# Mutational analysis of a minibinder against 7,8-dihydroneopterin aldolase

The target was bacterial 7,8-dihydroneopterin aldolase, an enzyme of folate biosynthesis. Its site comprised a largely hydrophobic face of the N-terminal helical region and neighbouring segments bearing polar and charged side chains.

Target sequence: MNIYNIIQDKYLDKIIIKGIDIYGFHGVSQAEQELGQRFIIDIEMELLLNKAGKSDQLCDTVNYCEIYNLIKEKGQQKKYSLIEALASDVAESILKGFDRVNKVVVCVKKPHVPIGGVVEYAGVQISRERGV

Starting binder, 83 residues: GEIVDADATLRDKEDGLTYTLTATVRRRKGKPGSYEILSARLAEPVPRHIRTQVKLAEELQKALPDASDESLVDIVIDAQQNQ

Backbone model:
């Protein structure tokens, strides 16, 4: 309770990667699956950055190049019918692969979504937190 | 201030793992419940969940009964980050 809140407040710092541009073949429609489209992925990770801020050592943080490569692999080398599934897989993979990360928010956007009209994008935002 | 060696061992029934934290701390003069960390480490396996860190802090309190919640958390977090 009080201990929990104190610990959780230690995890409020974030690493942010926004605007990851992926060309992929995710979607339920034949056109999406055969022709592909642009996807934009944003990531926020909550973690402890105090030690890295003092030590200036990469081993004390999460290397966002590794996060970028994970996202490129998921977004380019796999096919999902739903961007909810892509976002969920990215979020869960980050939590499984990076013990320092307490919470991750993944946003996946389709700026050229075939929705029958003009929109800036359609997208999903998924939040996953390491279990309490 | 007084130097204290404090250990905590937690058998977490939810994951079946045992966590061992060892610390050497100094009681701060004039600040009841406050400790300075001289060393703190957490043997493998390292906690993956906040709930486990909470349970470790609660176990650590048995060795440091006058420690504030903030000092207990600082010790656990320091030990976590040293791995």
């Amino acid at each position: 309770m009080n201990i929990y809140n104190i610990i959780q407040d230690k995890y409020l710092d974030k690493i942010i990667i926004k605007g990851i541009d992926i060309y992929g073949f995710h979607g339920v429609s034949q056109a999406e699956q055969e022709l592909g489209q642009r996807f934009i992925i944003d990531i926020e990770m909550e973690l402890l950055l105090n030690k890295a801020g003092k030590s200036d050592q990469l081993c004390d943080t999460v290397n966002y190049c590794e996060i970028y490569n994970l996202i490129k692999e998921k977004g380019q080398q796999k096919k999902y019918s739903l961007i909810e599934a892509l976002a969920s897989d990215v979020a869960e993979s980050i939590l499984k692969g990076f013990d320092r990360v307490n919470k991750v928010v993944v946003c996946v956007k389709k700026p050229h979504v075939p929705i029958g009209g003009v929109v800036e994008y359609a997208g999903v935002q998924i939040s996953r937190e390491r279990g309490v | 201030g007084e130097i204290v060696d404090a250990d905590a061992t937690l058998r977490d029934k939810e994951d079946g793992l045992t966590y061992t934290l060892t610390a050497t701390v100094r009681r701060r003069k004039g600040k009841p419940g406050s400790y300075e960390i001289l060393s703190a480490r957490l043997a493998e396996p390292v906690p993956r969940h906040i709930r486990t860190q909470v349970k470790l802090a609660e176990e650590l309190q048995k060795a440091l009964p006058d420690a504030s919640d903030e000092s207990l958390v600082d010790i656990v977090i320091d030990a976590q980050q040293n791995q």

Initially, binder helix 1 (Ile50, Gln53, Val54, Ala57) and helix 2 (Asp69, Val73, Ile77) covered target Ile3, Tyr4, Ile6, Ile7, Tyr11 and Leu48. Binder Arg48 and Asp74 formed salt bridges with target Asp99 and Lys10, respectively. All structures and changes in binding were computed, not measured. Each variant was made from, and compared with, the best design so far, termed the baseline.

## 1. Histidine 49 to asparagine and valine 54 to isoleucine

In this double variant, the binder's predicted hold on the target was stronger. Loop residue 49 exchanged packing against target Arg130 for a hydrogen bond to the target's Asp99 backbone. In helix 1, the larger Ile54 retained target Ile3 and Tyr4 and also reached Val132.

The pose shifted, pairing binder Glu70 with target Lys10 and breaking the hydrogen bond from binder Gln53 to target Tyr11. This comparison could not apportion credit, and both mutations were carried forward.

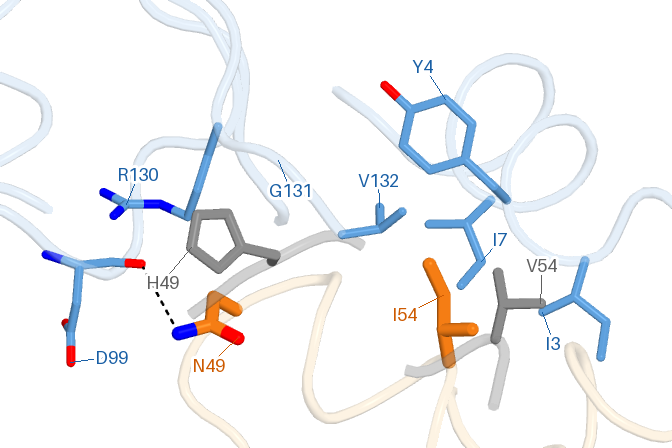
Histidine 49 to asparagine and valine 54 to isoleucine (old side chains gray, new orange), with target residues including Ile3, Tyr4, Asp99 and Val132 in blue. In every panel, a dashed line is a polar contact in that particular model; the discussion ignores those that don't recur across predictions.

## 2. Serine 34 to arginine and asparagine 49 to threonine

After these mutations, the binder showed a loss in predicted affinity relative to the baseline. Loop position 34 made no stable target contact in either form. Thr49 only grazed target Leu48 and Asp99, losing the backbone hydrogen bond. A branched side chain may have suited this loop poorly, although neither mutation was tested alone.

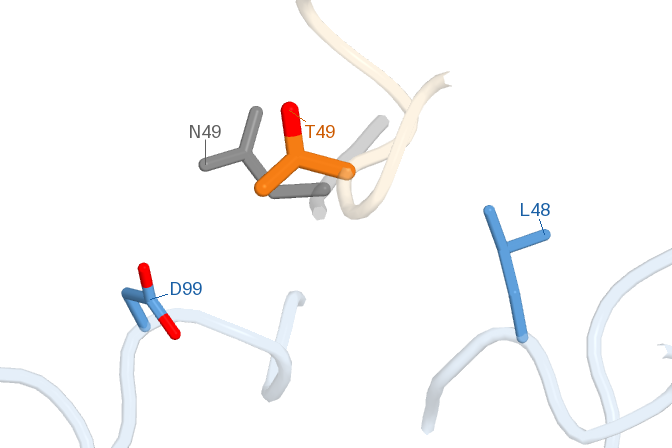
Asparagine 49 to threonine, with target Leu48 and Asp99.

## 3. Glutamine 53 to methionine

This mutation was judged favourable for predicted binding and entered the baseline. In helix 1, Gln53 had lightly touched target Ile7 and Leu48, whereas Met53 brushed only Ile7; binder Asn49 also lost its hydrogen bond. The contacts did not explain the gain, though methionine may have been easier to shield from water beside a hydrophobic surface.

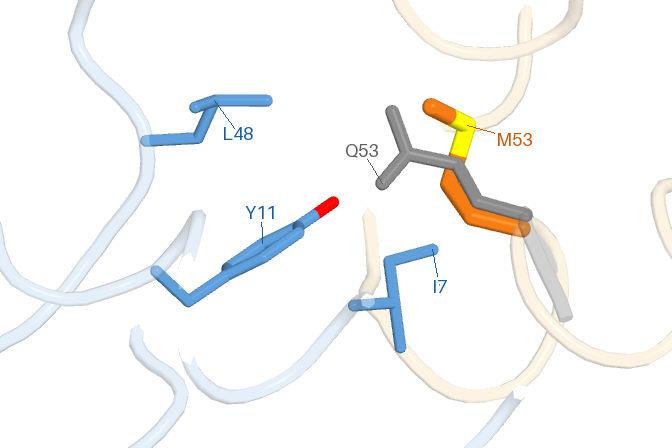
Glutamine 53 to methionine, with target Ile7, Tyr11 and Leu48.

## 4. Methionine 53 to lysine

Once lysine was introduced, the binder was predicted to grip far more loosely than the baseline. No reliable pose emerged, so new contacts could not be assigned. Placing a charge where methionine had bordered target Ile7 was plausibly costly.

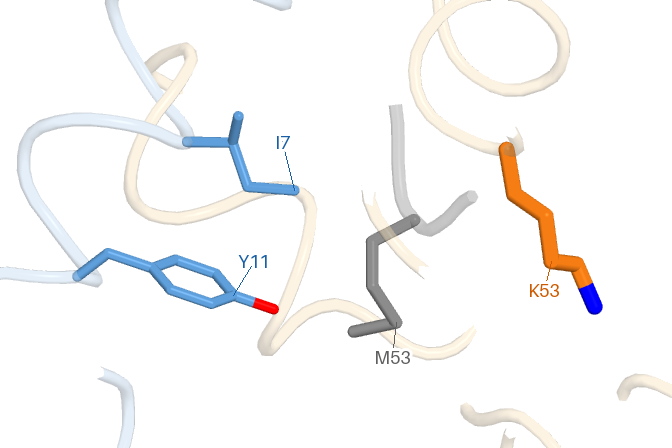
Methionine 53 to lysine, superimposed on the baseline pose, with target Ile7 and Tyr11.

## 5. Isoleucine 54 to valine

In this revertant, the modelled hold on the target was weaker. Val54 still lay against target Ile3 and Tyr4 but no longer reached Val132, and hydrogen bonds gained elsewhere did not compensate. The result isolated a benefit of isoleucine, probably from its additional carbon filling space at the interface.

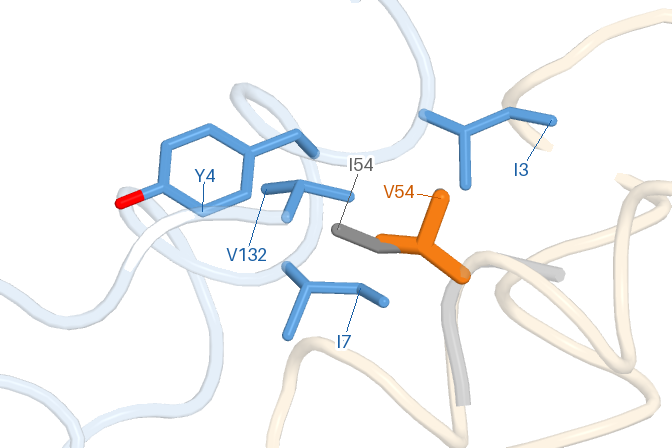
Isoleucine 54 to valine, with target Ile3, Tyr4, Ile7 and Val132.

## 6. Valine 73 to tyrosine

After this helix 2 mutation, predicted affinity fell far below the baseline. Valine had nestled against target Ile3, Ile6 and Ile7; tyrosine exchanged Ile6 for Tyr11, and binder Ala57 lost contact with target Ile3. The ring appeared too bulky to preserve the fit of both helices.

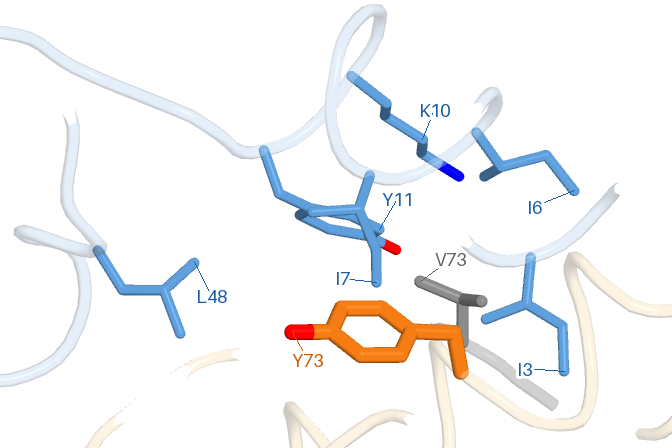
Valine 73 to tyrosine, with target Ile3, Ile6, Ile7 and Tyr11.

## 7. Glutamate 70 to phenylalanine

This mutation was judged strongly detrimental to predicted binding. Glu70, in helix 2, had rested against target Ile6, but the variant could not be placed with confidence. Aromatic bulk or the loss of negative charge near target Lys10 may have contributed.

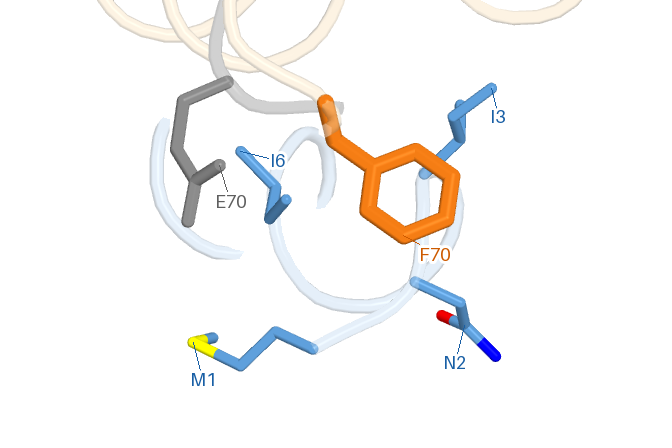
Glutamate 70 to phenylalanine, superimposed on the baseline pose, with target Met1, Asn2, Ile3 and Ile6.

## 8. Asparagine 49 to histidine

With histidine restored, the computed grip was looser than the baseline's. Asn49 had only skimmed target Asp99 and Arg130, whereas His49 packed against Arg130 and hydrogen-bonded to it. However, neighbouring binder Arg48 lost its salt bridge to target Asp99, which may have outweighed those gains.

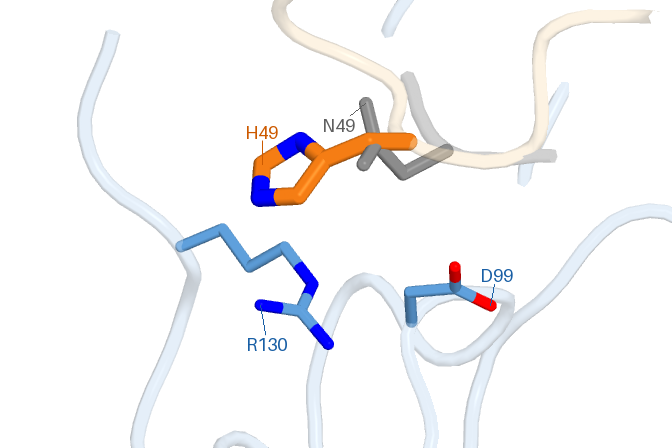
Asparagine 49 to histidine, with target Asp99 and Arg130.

## 9. Methionine 53 to glutamine and isoleucine 54 to valine

In the double revertant, the predicted hold was weaker. Gln53 formed a hydrogen bond to target Tyr11, while Val54 lost target Val132. Consistent with the single mutations, nonpolar bulk on this part of helix 1 seemed more valuable than the recovered polar contact.

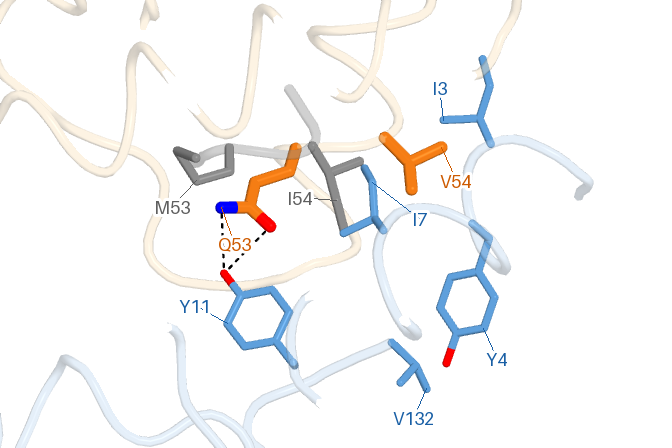
Methionine 53 to glutamine and isoleucine 54 to valine, with target Ile3, Tyr4, Ile7, Tyr11 and Val132.

## 10. Aspartate 7 to proline and glutamate 70 to aspartate

These mutations brought a large loss in predicted affinity, and no dependable pose was obtained. Binder Asp7 had made no lasting target contact, but proline could have disrupted its strand. The shorter Asp70 might also have failed to reach target Ile6. The two effects could not be separated.

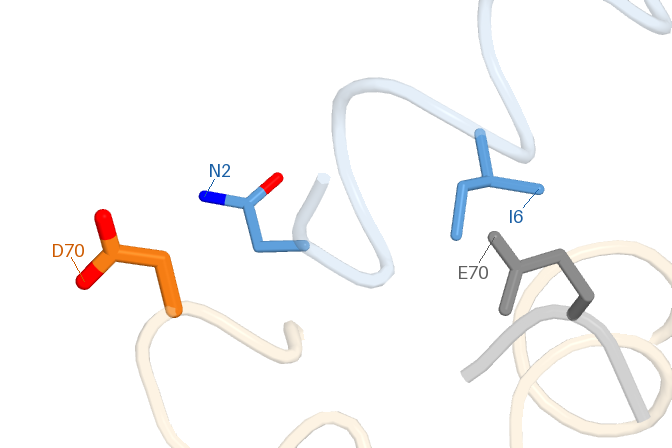
Glutamate 70 to aspartate, superimposed on the baseline pose, with target Asn2 and Ile6.

## 11. Isoleucine 50 to serine

This helix 1 mutation was a major setback for predicted binding. Ile50 had packed against target Ile7 and Asn102, whereas the variant's placement was uncertain. A small polar side chain presumably could not replace that hydrophobic anchor.

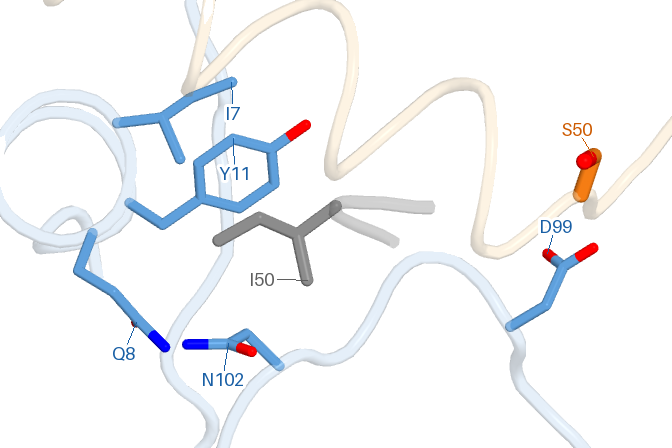
Isoleucine 50 to serine, superimposed on the baseline pose, with target Ile7, Tyr11 and Asn102.

## 12. Aspartate 69 to phenylalanine

Once phenylalanine was in place, the binder was expected to grip about as tightly as the baseline. This helix 2 position extended its contacts from target Ile3 to include Tyr4 and Ile7. Meanwhile, binder Ile50, Ile54 and Ala57 lost target Ile7, Val132 and Ile3, respectively. Packing seemed merely redistributed between the helices, and Asp69 was retained.

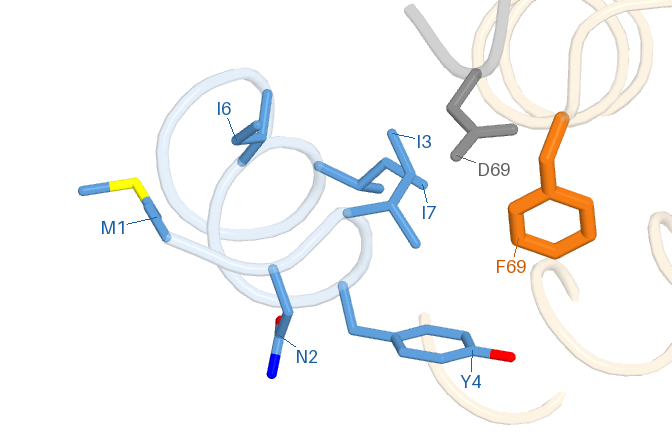
Aspartate 69 to phenylalanine, with target Ile3, Tyr4 and Ile7.

## 13. Glutamine 61 to arginine

In the arginine variant, the modelled hold was weaker. Gln61, in helix 1, had made no persistent target contact, and Arg61 only grazed target Ile3. Packing gained elsewhere left the loss unexplained, although the new charge had no evident partner on the target.

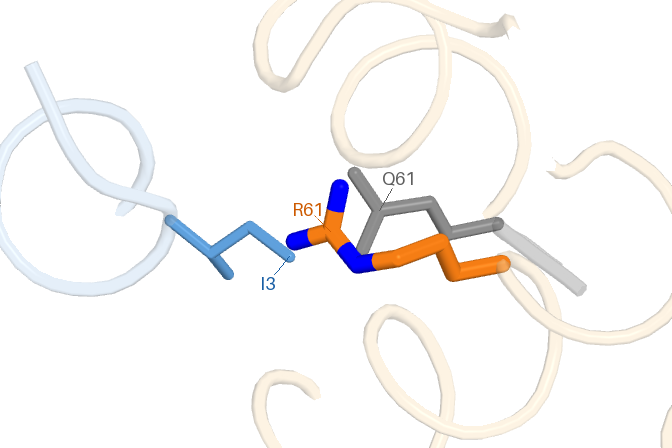
Glutamine 61 to arginine, with target Ile3.

## 14. Glutamate 70 to proline

After proline was introduced, predicted affinity dropped sharply. Position 70 lost its contact with target Ile6, and binder Ile54 and Ala57 separated from target Val132 and Ile3, respectively. Proline removed a charge and constrained the backbone, which may have altered how the helices sat on the site.

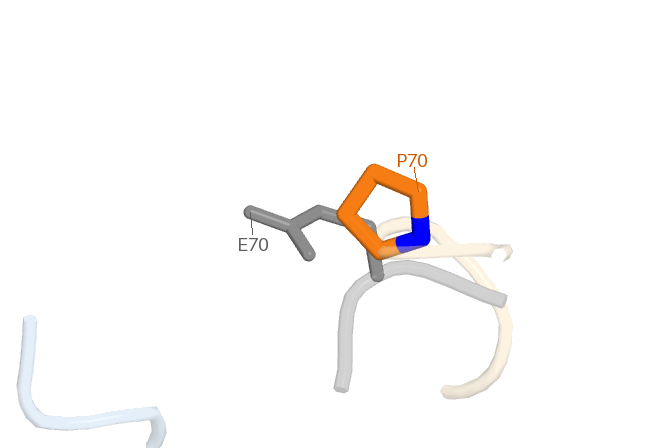
Glutamate 70 to proline, with the baseline binder superimposed on the new pose and no target residue near enough to draw.

## 15. Aspartate 74 to asparagine

This mutation was judged highly unfavourable for predicted binding. The salt bridge from helix 2 to target Lys10 gave way to a marginal contact, with no other changes noted. Because asparagine is similar in size and shape, the loss pointed to the importance of the negative charge.

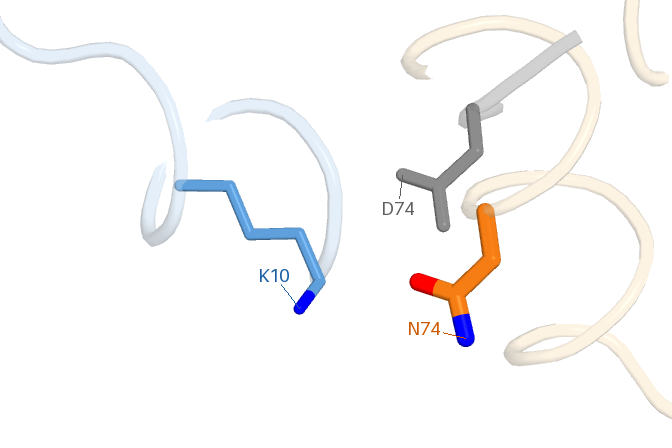
Aspartate 74 to asparagine, with target Lys10.

## 16. Valine 73 to tryptophan

With tryptophan installed, the computed grip was looser than the baseline's. The ring kept target Ile3 and Ile7 and added Tyr11 and Leu48, but gave up Ile6. Binder Asp74 lost its salt bridge, and binder Ile54 and Ala57 lost packing. As with tyrosine, aromatic bulk seemed to displace useful interactions.

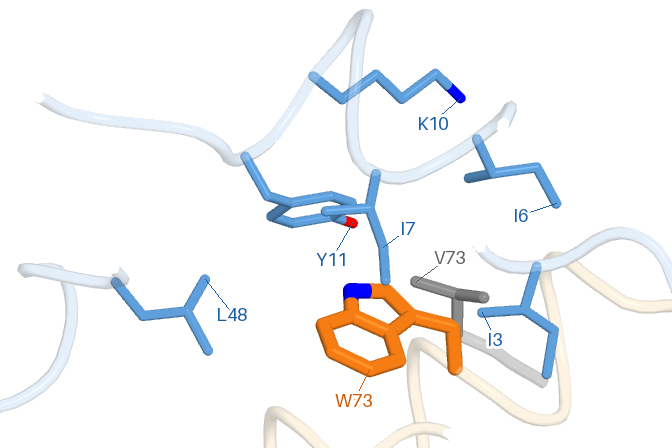
Valine 73 to tryptophan, with target Ile3, Ile6, Ile7, Tyr11 and Leu48.

## 17. Valine 73 to isoleucine

In the isoleucine variant, the predicted hold was stronger, and the mutation was kept. Ile73 preserved valine's contacts with target Ile3, Ile6 and Ile7, while binder Ile50 gained target Leu48. A modest enlargement with the same branched character probably filled the patch better without the disruption caused by rings.

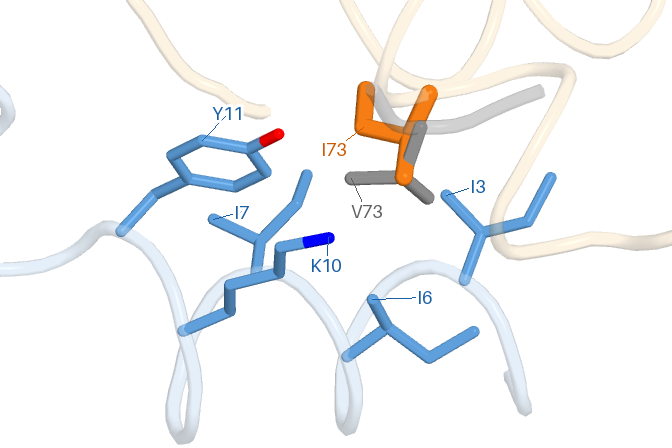
Valine 73 to isoleucine, with target Ile3, Ile6, Ile7, Lys10 and Tyr11.

## Final design and interface preferences

Variant 17 was the best design overall, with a confidently modelled interface and far better predicted binding than the start. It combined histidine 49 to asparagine, glutamine 53 to methionine, valine 54 to isoleucine and valine 73 to isoleucine.

Final sequence: GEIVDADATLRDKEDGLTYTLTATVRRRKGKPGSYEILSARLAEPVPRNIRTMIKLAEELQKALPDASDESLIDIVIDAQQNQ

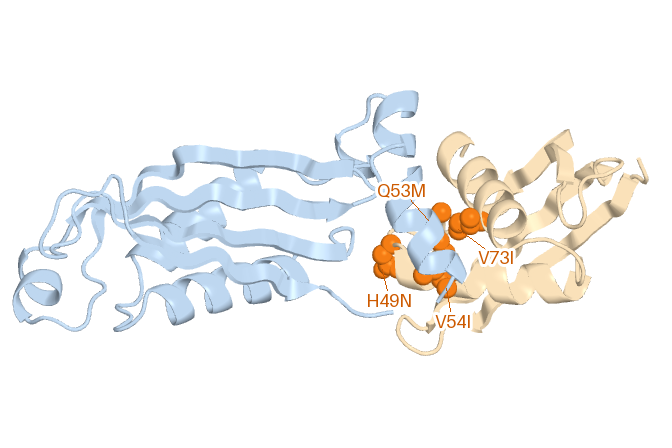
The final complex, with the target pale blue, the binder pale orange and side chains differing from the start as orange spheres.

The predictions favoured an aliphatic core over target Ile3, Tyr4, Ile6 and Ile7, supplied by isoleucines at binder positions 50, 54 and 73, with binder Met53 alongside against target Leu48. Around that core, they favoured binder Asp74 and Glu70, both paired with target Lys10 in the final model, and asparagine at binder position 49, beside the salt bridge from binder Arg48 to target Asp99.

On the binder, they argued against serine at 50, lysine or glutamine at 53, arginine at 61, phenylalanine or proline at 70, aromatic rings at 73 and loss of charge at 74. Overall, the modelled site rewarded modest nonpolar changes that preserved existing packing and salt bridges.